The target is bacterial methylglyoxal synthase, with this sequence: MSTSPAPRHIALVAHDSMKVDLLRWAEYNRGTLAEHVLYATGTTGTMLEYELGLPVHRFLSGPVGGDQQIGAKIAEGQISMLIFFWDPLEAQPHDPDVKALLRIGAVWNVPMACNVASADLMISSPLMSSGYEHQRPDLSPRTWDESSGSPTA

The starting design is a 77-residue minibinder: MTKEEFRRKFERFLERLKAISFDEMKANKRANIKEFYNFMKEIKANRWDVRDFRKLAKSFERRFDEFLEEDERRASQ

Backbone model:
């Protein structure tokens, strides 16, 4: 009934070995996640919809471009939070895609959690409900151009 | 159940999914994803290495992604 801050746009991604852990984490945190807009790749998105009973926007699966779709939405400002559980002890063909996604999240200062412990701290933060917005850097081509911002001298 | 008996059960599930039509998959979408998730949970519950079943898991995901893409294509007509 009270006013709430605008919903966050949260991407939920997991490698195969971490999918069960992601689904358990999401189920435990369903109440908080229900207040936000959820995104996931391929079958993970369908599993989340089934387990949570919440709408989840589905990207392509990771091997066929889902991580790149998420990265694009981060760069465009649409995705504002990333929960990405990967297994660093398992080499996979798409490991460069993992690094690329984490890099773009860092470039745009998107809050990111890469394990359950970090995700727990993040989802429980008072900042989730306070209207906090992470500060996006201004990296537009206009920022790189010399402008009429002449010196004050 | 032994690891090998479990693997055969998982393989039979995938063989069934390979044989069903688009309409059968659509009618059973939630049941099929739930059964796959139950296989993944069972691997963890038995403390088996998930990597030993990675090819089977990827086969499911590929098959199911193909269905989802076709479903979206038909819905946009």
């Amino acid at each position: 009934m009270s006013t709430s801050p605008a919903p966050r746009h949260i991407a939920l991604v997991a490698h195969d070995s971490m999918k069960v852990d992601l689904l358990r984490w999401a189920e435990y945190n369903r109440g908080t996640l229900a207040e936000h807009v959820l995104y996931a790749t391929g079958t993970t998105g369908t599993m989340l919809e089934y387990e949570l009973g919440l709408p989840v926007h589905r990207f392509l699966s990771g091997p066929v471009g889902g991580d790149q779709q998420i990265g694009a939405k981060i760069a465009e400002g649409q995705i504002s939070m990333l929960i990405f559980f990967w297994d660093p002890l398992e080499a996979q063909p798409h490991d460069p895609d993992v690094k690329a996604l984490l890099r773009i999240g860092a470039v745009w200062n998107v809050p990111m959690a890469c394990n359950v412990a970090s995700a727990d701290l993040m989802i429980s933060s008072p900042l989730m409900s306070s209207g906090y917005e992470h500060q996006r850097p201004d990296l537009s081509p206009r920022t790189w151009d010399e402008s009429s911002g002449s010196p004050t001298a | 159940m032994t690891k090998e008996e479990f693997r055969r059960k998982f393989e039979r599930f995938l063989e069934r999914l390979k044989a069903i039509s688009f309409d059968e998959m659509k009618a059973n979408k939630r049941a099929n994803i739930k059964e796959f998730y139950n296989f993944m949970k069972e691997i963890k519950a038995n403390r088996w290495d998930v990597r030993d079943f990675r090819k089977l898991a990827k086969s499911f995901e590929r098959r199911f992604d193909e269905f989802l893409e076709e479903d979206e294509r038909r819905a946009s007509q």

Every structure and every effect on binding here is predicted from computer models, and none is measured.

We begin with F64W, in the binder's third helix, which gives a predicted hit comparable to the starting design. The phenylalanine rests against the target's T46. Tryptophan reaches T43 as well and hydrogen-bonds to T46, while the binder's Y37 picks up the target's M47. These extra contacts bring no clear advantage, so the start remains the running best.

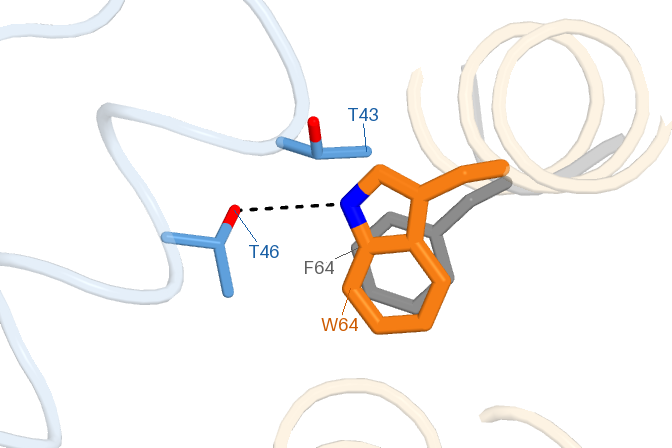
F64W beside target T43 and T46, with the old side chain in gray, the new one in orange and the target's residues in blue. The close-ups each come from a single predicted structure, whose polar contacts are dashed; the text goes by what most predictions agree on, which may be fewer bonds.

One position along, D65L is predicted to be detrimental to binding. The aspartate hydrogen-bonds to S61 in a target loop, which a leucine side chain cannot do. That loss may be why the variant has no reliable bound pose, and we keep the aspartate.

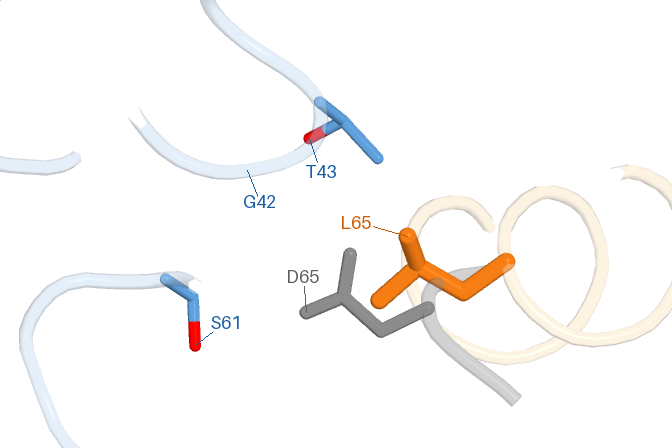
D65L with target residues G42, T43 and S61.

The F64L variant is expected to bind about as strongly as the running best. A smaller hydrophobic side chain replaces the ring that lies on the target's T46, but the binder's placement is too uncertain to say what leucine touches. Phenylalanine stays.

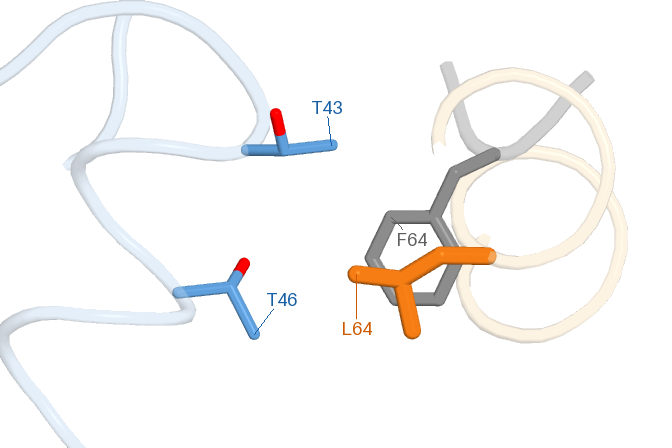
F64L beside target T43 and T46.

With R54S, also in the third helix, the modelled interaction is greatly strengthened. Arginine lies against the target's loop residue E90 and forms a salt bridge with it, whereas serine makes a hydrogen bond there. Elsewhere, the binder's R30 bonds to the backbone of target Y50, its Y37 meets target M47, and its R51 pairs with target D87, although its K58 stops packing against target D16. The gain may therefore come from how the whole binder settles in this particular design. This becomes the running best.

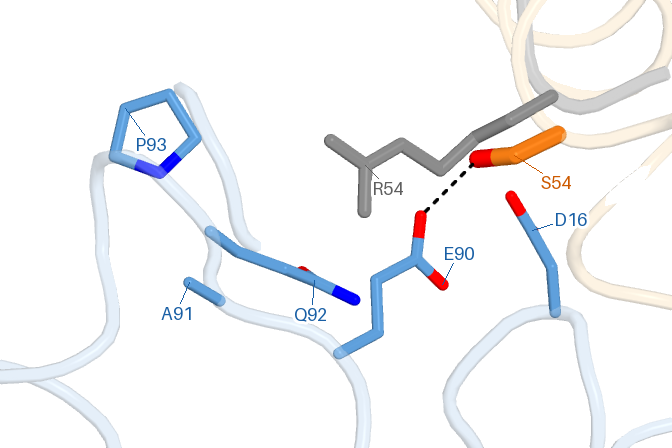
R54S with target D16 and the stretch from E90 to P93.

Judged against the running best, K29Q/E72R confers greatly diminished predicted binding, and no dependable pose emerges. Before the edits, K29 in the binder's second helix leans on the target's Y50, and E72 forms a salt bridge with the target's R58. Arginine at 72 could turn that attraction into repulsion, but we cannot separate the two edits. Neither is kept.

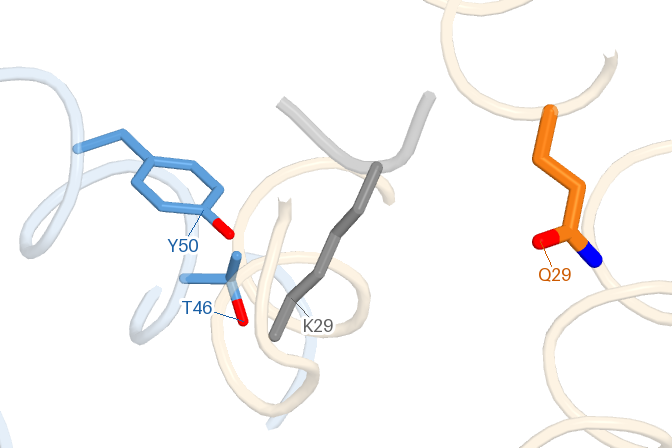
K29Q laid onto the earlier design's pose, near target T46 and Y50.

The binder with I33H/K34Q is a far weaker predicted hit. I33 nestles among T43, T46, M47 and Y50 on a target helix, and K34 pairs with the target's E51. A polar ring in that largely hydrophobic patch and the loss of a charge pair could both contribute, though the variant cannot be placed with confidence. We drop both edits.

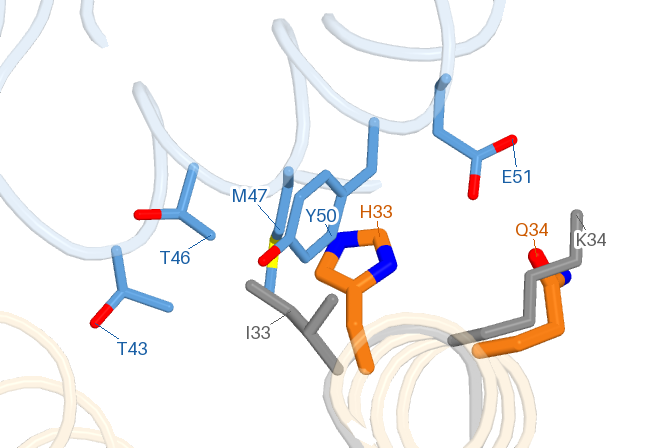
I33H/K34Q with target T43, T46, M47, Y50 and E51.

Next is F64W on the design carrying S54, where it is computed to be detrimental. Either ring contacts the target's T43 and T46. Farther away, the binder's K29 leaves target Y50 and approaches the like-charged target R58, and the binder's R30 loses its bond to the Y50 backbone. Those shifts may account for the cost, and the edit is set aside.

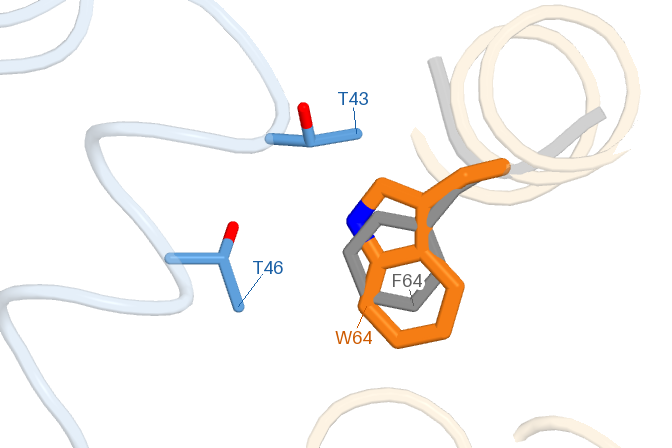
F64W against target T43 and T46.

The V50F variant is predicted to bind more strongly. Valine and phenylalanine both touch the target's S17 from the third helix, while the binder's R51 gives up its contacts with target D87 and L89. The larger ring may cover the surface better, but the contacts do not really explain the gain. V50F joins the running best.

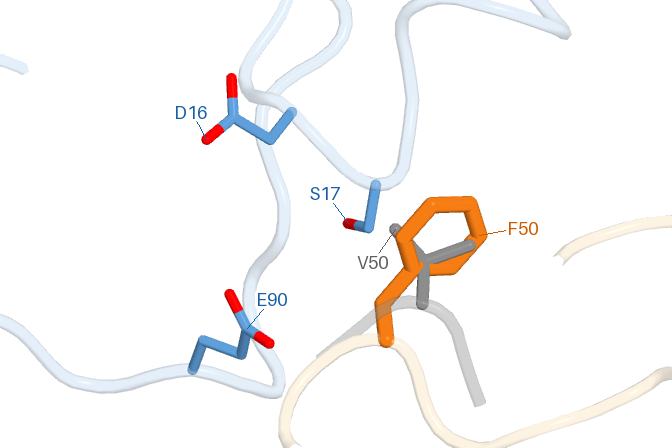
V50F with target D16, S17 and E90.

In the S54R variant, the predicted interaction is preserved. By now the serine has no steady partner on the target. The restored arginine only grazes target E90, and the binder's K58 again meets target D16. With F50 present, the choice at 54 seems to matter much less, and we stay with serine.

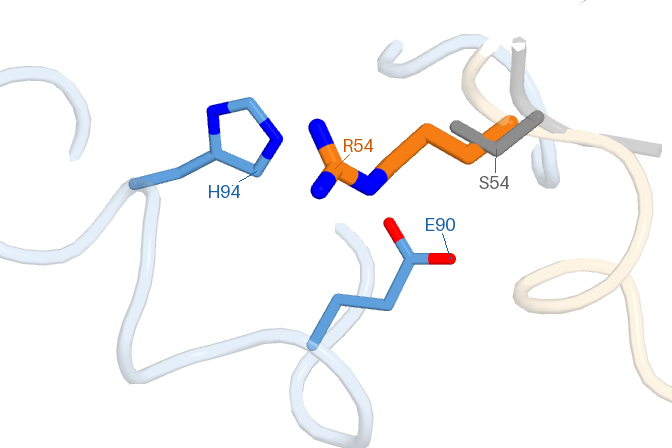
S54R near target E90 and H94.

Set against the running best, K29H/K44F sharply diminishes computed binding. Histidine loses the lysine's hold on target Y50. At 44, in the second helix, phenylalanine still touches target V20 but gives up a salt bridge to D21 and a hydrogen bond to the S17 backbone. The binder's D65 also loses its bond to target T43. Either edit could be responsible, and both lysines remain.

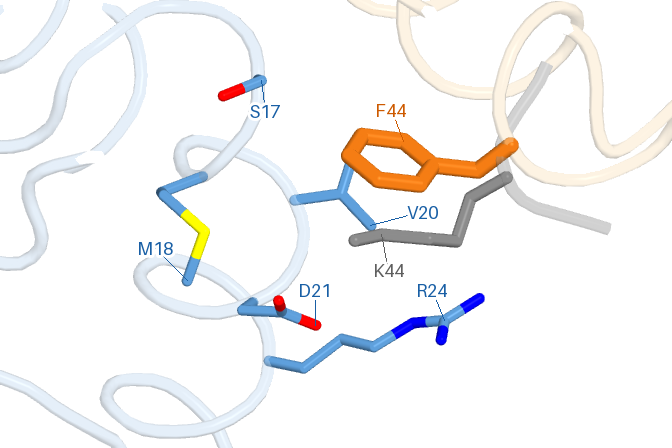
K44F among target S17, M18, V20, D21 and R24.

The binder with R30M/E72W is expected to be a comparable hit. Methionine keeps the arginine's contact with target Y50 and adds T46, while tryptophan forfeits the salt bridge to target R58 and finds no lasting partner. Elsewhere, packing shifts and hydrogen bonds to target S17 and T43 disappear. Gains and losses may cancel, and the running best is unchanged.

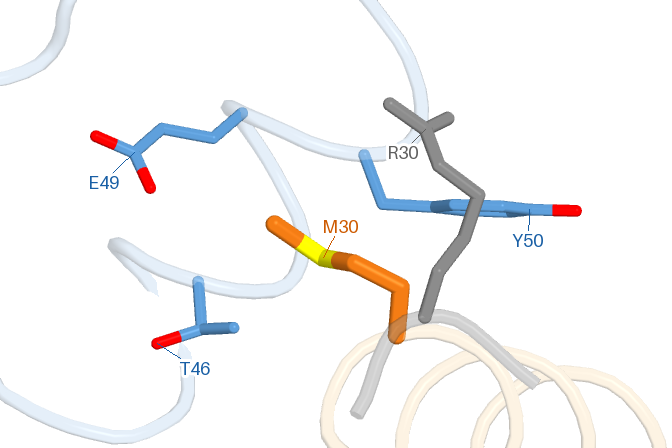
R30M with target T46, E49 and Y50.

For predicted binding, K29E is severely detrimental. The lysine lies against target Y50, and with glutamate there is no trustworthy pose to inspect. This trial isolates position 29, suggesting that lysine's long chain or positive charge matters, and that its loss may have hurt the earlier pairs too. We keep K29.

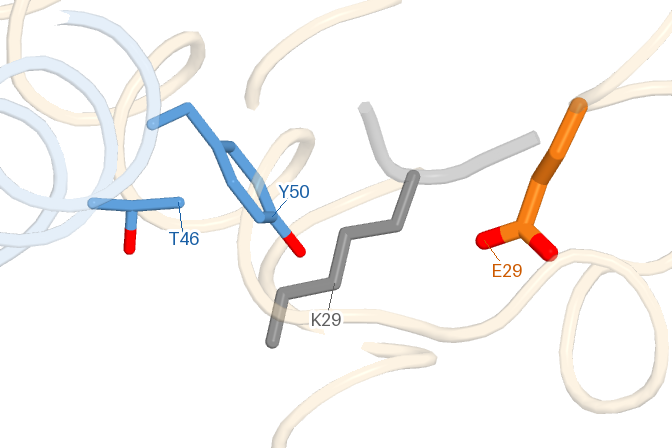
K29E laid onto the earlier design's pose, beside target T46 and Y50.

The D65E variant is computed to bind about as strongly as the running best. Glutamate retains the aspartate's hydrogen bonds to target T43 and S61, adds one to the T43 backbone, and packs against S61. Either acid seems to suit these hydroxyl groups, and aspartate stays.

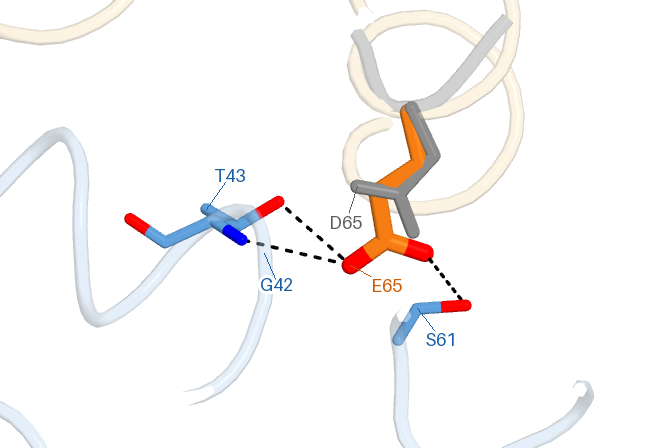
D65E with target G42, T43 and S61.

With M40L, in the second helix, the modelled interaction is strengthened. Methionine touches the target's D16, whereas leucine sits against its K19. The branched, less flexible side chain may fit well along the hydrocarbon part of that lysine. We carry M40L forward, even though the binder's D65 loses its bond to target T43.

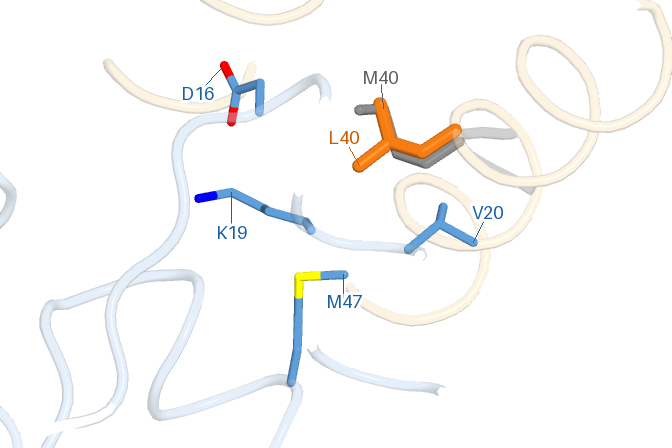
M40L among target D16, K19, V20 and M47.

Compared with the running best, F60T confers no clear change in predicted binding. The third-helix ring contacts target T43, while threonine makes no consistent contact. The binder's D65 gains hydrogen bonds to T43, perhaps offsetting the packing lost there and at target T46 and E90. The edit is not taken up.

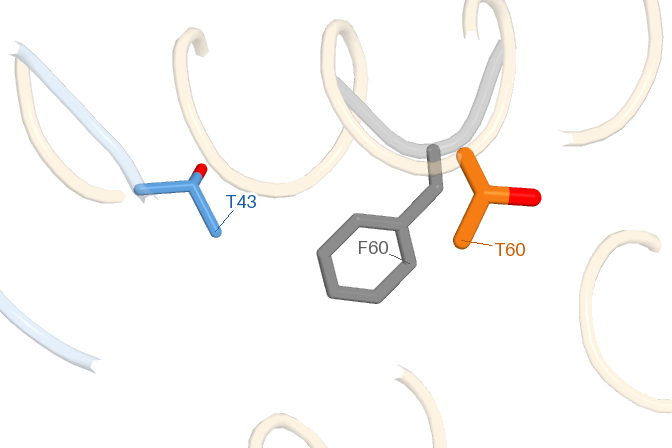
F60T beside target T43.

The binder with I20M/F64W is a stronger predicted hit. Position 20 lies in a binder loop, where neither side chain steadily touches the target. Tryptophan keeps the phenylalanine's packing against target T43 and T46 and adds a hydrogen bond to T46. Since F64W alone is neutral or harmful in earlier designs, we cannot credit either edit by itself. Both are kept.

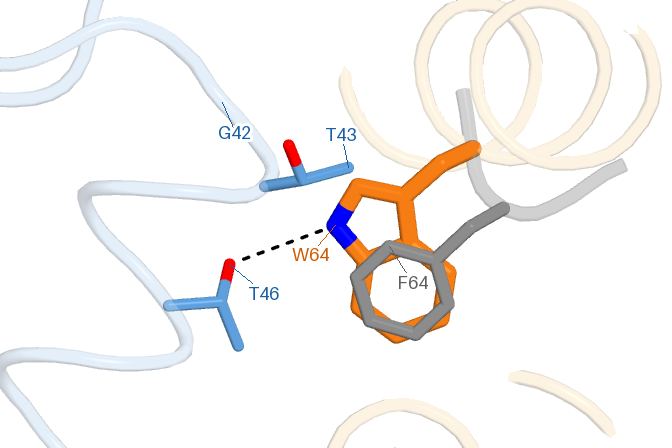
F64W with target G42, T43 and T46.

The best design overall is I20M/M40L/V50F/R54S/F64W, predicted to bind far more strongly than the start: MTKEEFRRKFERFLERLKAMSFDEMKANKRANIKEFYNFLKEIKANRWDFRDFSKLAKSFERRWDEFLEEDERRASQ

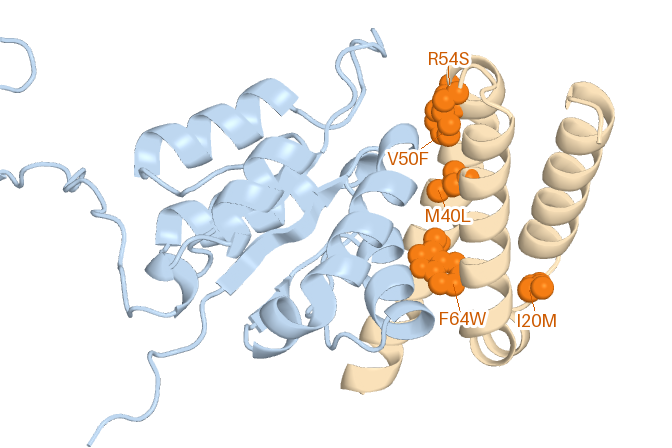
The whole final complex, with the target in pale blue, the binder in pale orange and the side chains that differ from the start as orange spheres.

So what does this target want from a binder? The predictions favor two helices that combine hydrophobic packing with well-placed polar groups. On the binder's second helix, I33, F36 and Y37 gather around the target's M47, and leucine is preferred to methionine at 40, against the target's K19. Lysines flank this patch, with K29 on target Y50 and K44 paired with target D21.

On the third helix, the predictions favor phenylalanine at 50, over target D16 and S17, and either acid at 65, facing target S61. The binder's E61 pairs with target K19, though no trial tests it. Position 64 accepts several hydrophobic side chains near target T43 and T46, but the value of tryptophan there, like that of serine at 54, depends on the rest of the design. The ring at 60 appears dispensable.

The predictions argue against glutamate at 29 and leucine at 65. On the less direct evidence of paired edits, they also argue against a polar residue at 33, arginine at 72, and giving up the lysines at 34 and 44.